Researcher: The target is cytidylate kinase, an enzyme that phosphorylates CMP. Its sequence: MKNVICISGQPACGTSTAAKIVAEKLGLEYFSPGQYFKKHSSGKETESAIAVWKTEKGSSSKFHNDIDRLQSDVAEKGSVVIDGKLSIRMVKNADLKVWLKANIHKRAKRVAKRDSINPESALAKLKEKEDLERKNWKKIYGFDYFEQEKEADLVVDNTELSSEETAQKILEFWENKAERI

The starting design is a helical minibinder of 67 residues: NLYALAQQPGTEEQEKQYRKLFGMEFLKWMSEEANKEIDKIKDPKLKEKLRANHKKFIKDFEEQIKQ

A model of the two together, with the target as the first chain:
Amino acid sequence: MKNVICISGQPACGTSTAAKIVAEKLGLEYFSPGQYFKKHSSGKETESAIAVWKTEKGSSSKFHNDIDRLQSDVAEKGSVVIDGKLSIRMVKNADLKVWLKANIHKRAKRVAKRDSINPESALAKLKEKEDLERKNWKKIYGFDYFEQEKEADLVVDNTELSSEETAQKILEFWENKAERI
Amino acid sequence: NLYALAQQPGTEEQEKQYRKLFGMEFLKWMSEEANKEIDKIKDPKLKEKLRANHKKFIKDFEEQIKQ
């Protein structure tokens, strides 16, 4: 076992915070393909992912395939928590695949707090990001990335959980899995 | 430069060179982001352990890219 944990999920499910907690607690590296994708935004604002998708580069199959290759290379080194929306499908050597989900209105409240915007704007922005990602990745890869829920070893509905509580559920599942190996 | 390389008709050698340059750019970014997160860690023993593990990870990955 190379200690490779993939954490994917619906937008604004606290995947990054939970993944960082898990990585810190286990002494593993943390890698986020989504943060790498968003760094290519000229604005680096609350709409960074949407802005990158609207560019020729950000919508290209080659750019996304290049990110997938880098993600696989990182996973082959092992000892890593990968926080990526496609990681459950794309990382073949994951020892644990986690899918996070939550009620869309709870996710919108998390966006509103994170980005310091009103709830109505947060909901609209969340739906726009979600729609763009689902449509564009379906064009590039031929599947709806929400289907990865069925491929996960652990699904956590964190509608009523903090990021710490979410991370704790992942850690508990990991510990039980590692003991049985 | 990465965008320009990605648009070129690729020989096998050009694609290898592109992947090397892309990998080095990614590695620089990954190292910078990881060090920012490690700097936030309050437990000095955990911080030191993660910094050492990260330094080894980056060095090994850099060597792989340069091959």

What is the site like?

Modeller: It spans target helices and a short strand, Glu29 to Phe31. The target's Phe31, Tyr36, Leu70 and Val74 form a hydrophobic patch among charged residues. All structures and changes in binding here are predictions, not measurements.

Researcher: Each candidate is compared with the reference, the best design so far. After changing the binder's phenylalanine 61 to serine, how well does it bind?

Modeller: Less well, by prediction. Phe61, in the binder's third helix, rests against target Asp73 and Val74. Serine probably cannot fill that space, though the candidate has no reliable bound structure to confirm this.

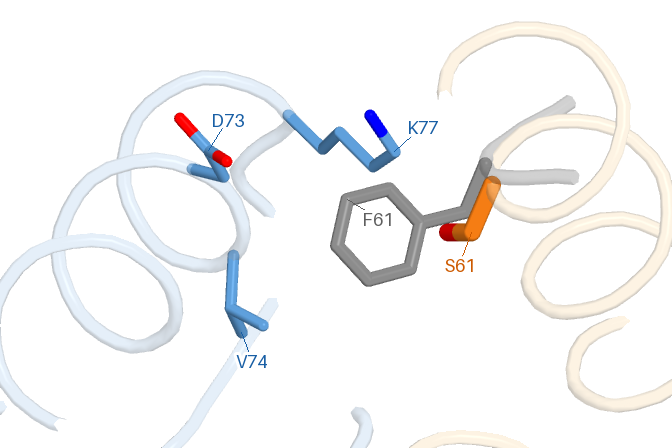
Phenylalanine 61 (gray) to serine (orange), with target Asp73, Val74 and Lys77 (blue). Here and below, any dashes link polar atoms that lie close in one sampled model; the discussion ignores those that don't recur across predictions.

Researcher: What is the effect on affinity of glutamate 15 to phenylalanine with phenylalanine 61 to alanine?

Modeller: Predicted affinity falls sharply. The binder gives up the ring at 61 and the charge that pairs its second-helix Glu15 with target Lys62. Either loss could matter, and the candidate cannot be placed with confidence.

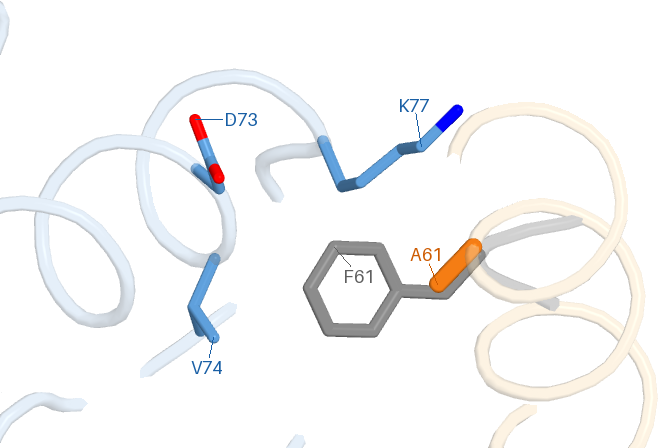
Phenylalanine 61 to alanine, overlaid on the reference pose, with target Asp73, Val74 and Lys77.

Researcher: Is the candidate with histidine 54 to asparagine and phenylalanine 57 to aspartate worse than the reference?

Modeller: Yes, it is predicted to be far worse. In the third helix, His54 hydrogen-bonds to target Glu29, and Phe57 lies against target Glu29, Val74 and Lys77. The new arrangement is uncertain, but aspartate would replace a hydrophobic ring with a negative charge near another acid.

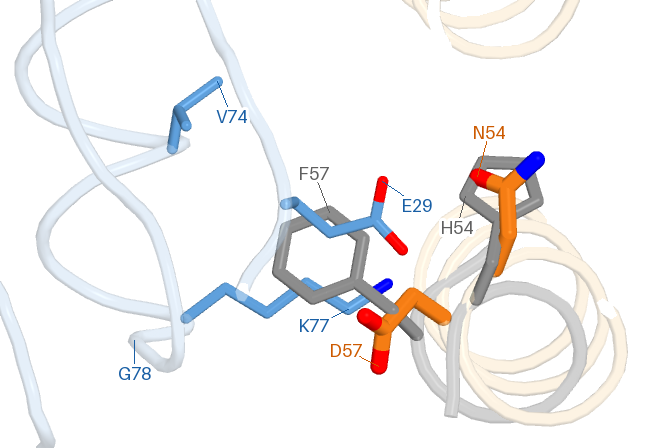
Histidine 54 to asparagine and phenylalanine 57 to aspartate, with target Glu29, Val74 and Lys77.

Researcher: How would glutamate 37 to arginine change engagement with the target?

Modeller: It strengthens modelled engagement, and this becomes the reference. Second-helix Glu37 forms a salt bridge with target Lys20. Arginine still touches that lysine, reaches target Tyr30 and pairs with target Glu29. Its reach toward the strand may explain the gain, although contacts also shift elsewhere.

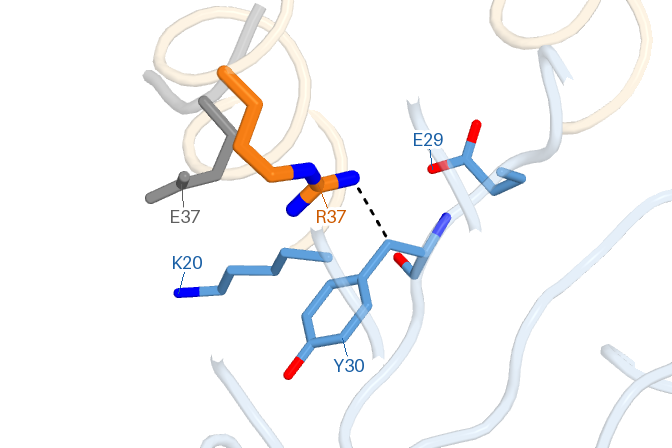
Glutamate 37 to arginine, with target Lys20, Glu29 and Tyr30.

Researcher: Does glutamate 15 to glycine with asparagine 53 to tyrosine make a stronger binder?

Modeller: No, a much weaker one is predicted, with no dependable pose. The substitutions remove the salt bridge to target Lys62 and third-helix Asn53's hydrogen bond to the backbone of target Gly27. Glycine may also loosen the helix, and tyrosine may crowd the target's loop.

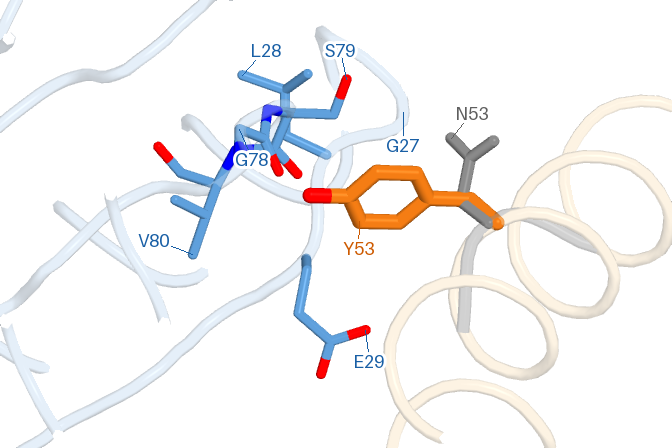
Asparagine 53 to tyrosine, overlaid on the reference pose, with target Gly27, Glu29 and Ser79.

Researcher: Does tyrosine 18 to phenylalanine favor binding or disfavor it?

Modeller: Neither, the prediction suggests. This second-helix ring stays against target Lys62 and Asp66, losing its hydrogen bond to the latter, so the hydroxyl seems dispensable here. Binder Arg37's salt bridge also disappears without evident cost. The reference stays.

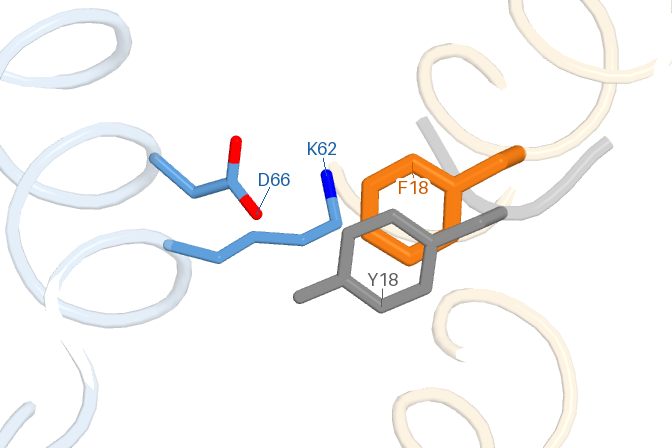
Tyrosine 18 to phenylalanine, with target Lys62 and Asp66.

Researcher: After tyrosine 3 to glutamate and phenylalanine 57 to serine, how well does the design bind?

Modeller: It is expected to bind less well. In the first helix, Glu3 only grazes target Lys57, where tyrosine makes fuller contact. Binder Ser57 touches target Glu29 but loses the ring's contacts with target Val74 and Lys77. Reduced packing is a plausible cause at either position.

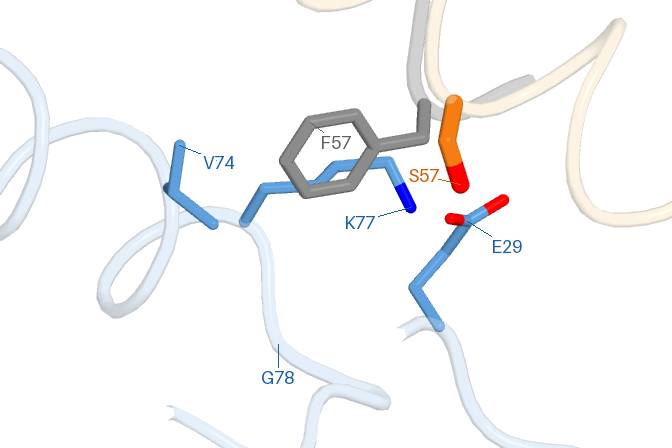
Phenylalanine 57 to serine, with target Glu29, Val74 and Lys77.

Researcher: Evaluate the effect on affinity of tyrosine 18 to phenylalanine with arginine 37 to lysine.

Modeller: Computed affinity drops steeply, and no trustworthy pose emerges. Since Phe18 alone is neutral, suspicion falls on Lys37 or the combination. Lysine keeps the charge but lacks arginine's flat guanidinium group, which may suit target Tyr30 and Glu29.

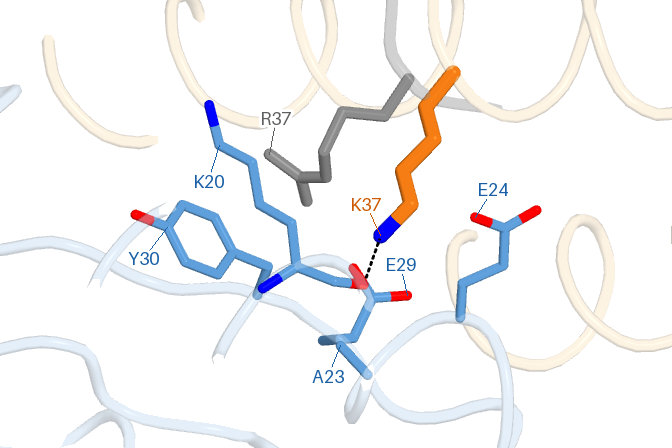
Arginine 37 to lysine, with target Lys20, Glu29 and Tyr30.

Researcher: Is the candidate with alanine 6 to glutamate and methionine 30 to glutamine worse at binding?

Modeller: No, it is predicted to be far better, and becomes the reference. Second-helix Met30 leans on target Glu29 and Phe31, whereas glutamine hydrogen-bonds to target Glu29 and the backbone of target Tyr30. First-helix Ala6 brushes target Lys62, while Glu6 has no lasting contact. That suggests the amide matters more, though this pair cannot establish it.

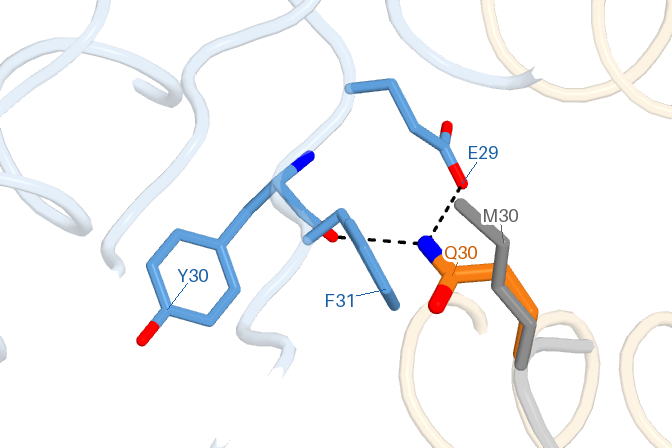
Methionine 30 to glutamine, with target Glu29, Tyr30 and Phe31.

Researcher: How would tyrosine 18 to phenylalanine with glutamine 30 to methionine change engagement?

Modeller: It greatly weakens predicted engagement. The new side chains still touch target Asp66 and Glu29, respectively, but neither keeps its predecessor's hydrogen bonding. Given Phe18's earlier neutrality, losing the bonds to the strand is the likelier cause.

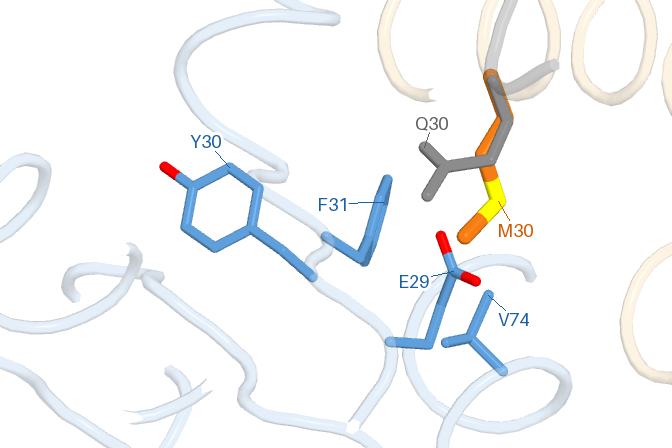
Glutamine 30 to methionine, with target Glu29, Tyr30, Phe31 and Val74.

Researcher: Does glutamine 30 to leucine give a stronger binder?

Modeller: No, it is modelled as weaker. Leucine only skims target Glu29, Tyr30 and Phe31, and its side chain cannot hydrogen-bond. This single substitution supports the inference that the strand prefers an amide to a hydrocarbon of similar size.

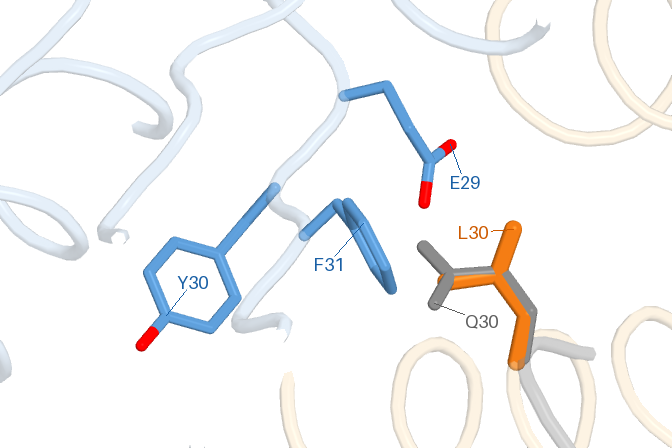
Glutamine 30 to leucine, with target Glu29, Tyr30 and Phe31.

Researcher: Does arginine 37 to tyrosine with phenylalanine 61 to asparagine favor binding or disfavor it?

Modeller: It strongly disfavors predicted binding. In the reference, Arg37 lies against target Tyr30, and Phe61 covers target Leu70, Asp73 and Val74. Small, polar asparagine probably suits that patch poorly, but the pose is unresolved and the two effects cannot be separated.

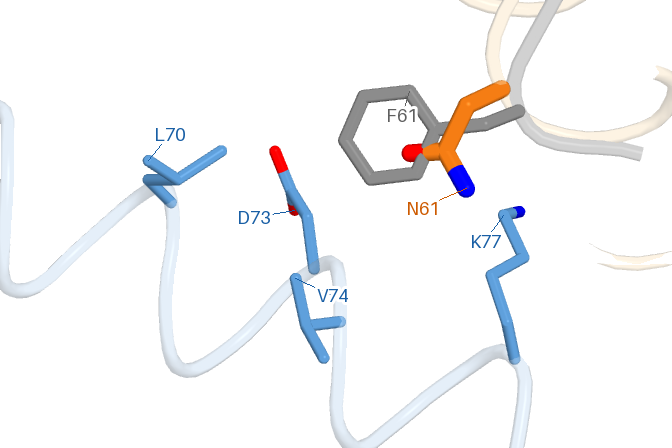
Phenylalanine 61 to asparagine, overlaid on the reference pose, with target Leu70, Asp73 and Val74.

Researcher: After glutamate 6 to glutamine and glutamine 30 to arginine, how well does it bind?

Modeller: Far less well, according to the prediction, and its placement is unclear. Binder Glu6 has no stable contact to lose, so position 30 is the likelier cause. Arginine may be too long to reproduce glutamine's bonds to the strand, despite a charge that complements target Glu29.

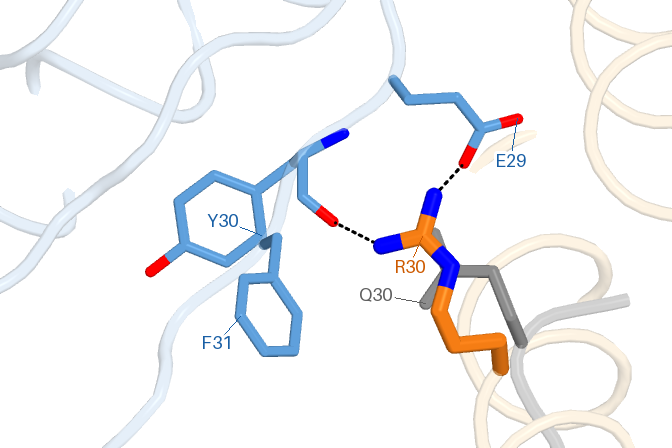
Glutamine 30 to arginine, with target Glu29, Tyr30 and Phe31.

Researcher: What do leucine 46 to arginine and phenylalanine 61 to leucine do to affinity?

Modeller: Predicted affinity decreases. Third-helix Arg46 keeps leucine's contact with target Glu24, adding a salt bridge and a bond to its backbone. However, Leu61 touches target Val74 and Lys77 while leaving Leu70 and Asp73, and binder Phe22, Phe26 and Trp29 lose some hydrophobic contacts. Those losses seem to outweigh the polar gains.

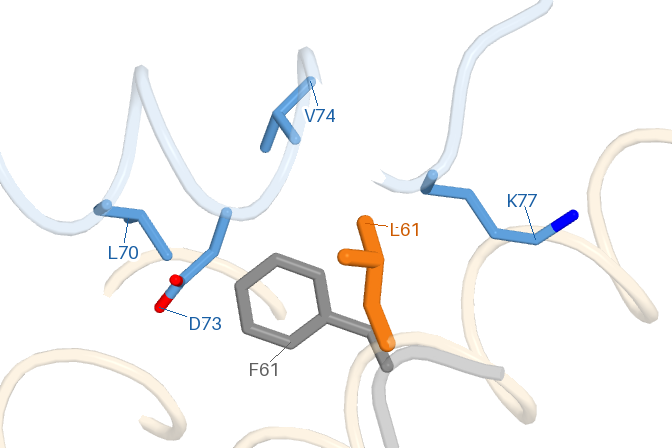
Phenylalanine 61 to leucine, with target Leu70, Asp73, Val74 and Lys77.

Researcher: Is the lysine 49 to tyrosine candidate worse than the reference?

Modeller: Yes, its computed binding is worse. Either side chain at this third-helix position touches target Gly27, while binder Asn53 switches its hydrogen bond from the backbone of target Ser79 to that of Gly27. These contacts do not clearly explain the decline.

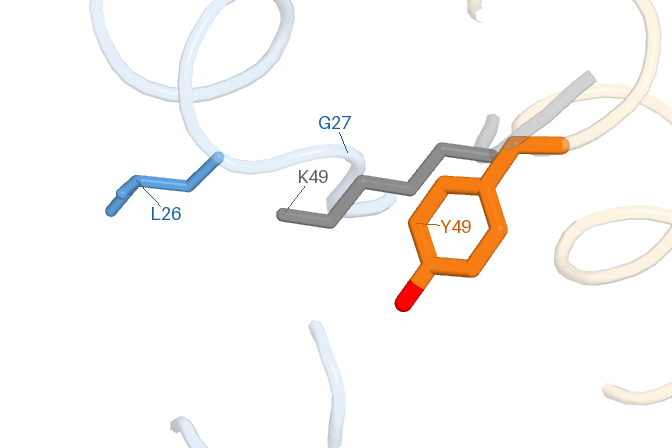
Lysine 49 to tyrosine, with target Leu26 and Gly27.

Researcher: How would glutamate 6 to alanine with leucine 50 to alanine change engagement?

Modeller: It strengthens predicted engagement, and both are kept. Ala6 lightly touches target Lys62 and Asp66, where glutamate has no steady partner. Third-helix Ala50 retains leucine's contact with target Gly27 but not Glu24. Binder Glu15 regains its salt bridge, and Arg37 bonds to the backbone of target Leu28. Smaller side chains may let the binder settle better, but neither substitution can take sole credit.

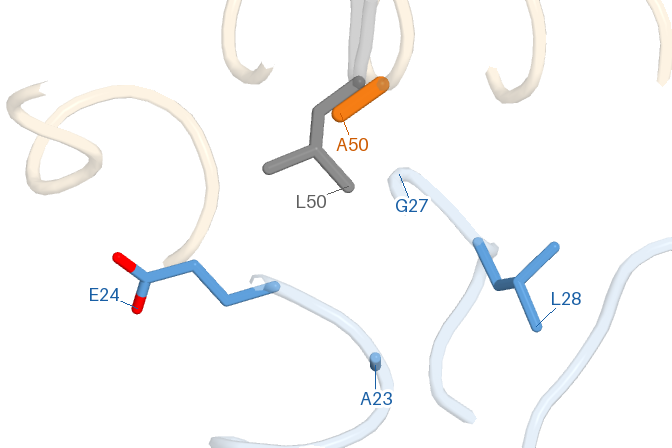
Leucine 50 to alanine, with target Ala23, Glu24, Gly27 and Leu28.

Researcher: Which design is best overall?

Modeller: That last candidate, predicted to bind far better than the start. It carries methionine 30 to glutamine, glutamate 37 to arginine and leucine 50 to alanine. Its sequence: NLYALAQQPGTEEQEKQYRKLFGMEFLKWQSEEANKRIDKIKDPKLKEKARANHKKFIKDFEEQIKQ

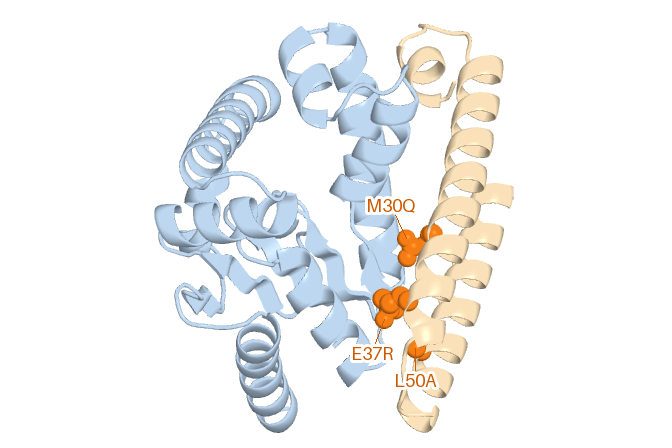
The final complex, with the target pale blue, the binder pale orange and side chains that differ from the start as orange spheres.

Researcher: What does this target want from a binder?

Modeller: The predictions favor aromatic cover for the hydrophobic patch and well-fitted polar groups along the strand. Binder Phe57 and Phe61 lie along the target helix from Leu70 to Lys77, and every candidate replacing either fares worse, though only position 61 is changed alone. Binder Phe22, Phe26 and Trp29 also cover the patch, but are never varied.

At the strand, the predictions favor glutamine at binder position 30, bonding to target Glu29 and the Tyr30 backbone, and arginine at 37. Alanines at 6 and 50 are favored as a pair. Binder Glu15, Asn53 and His54 supply polar contacts whose individual worth is unresolved, while the hydroxyl of Tyr18 appears optional when removed alone.

The predictions argue against small or polar residues at 57 and 61, methionine, leucine or arginine at 30, and tyrosine at 49. They also caution against treating lysine as a stand-in for Arg37: against this surface, matching charge seems insufficient without matching shape.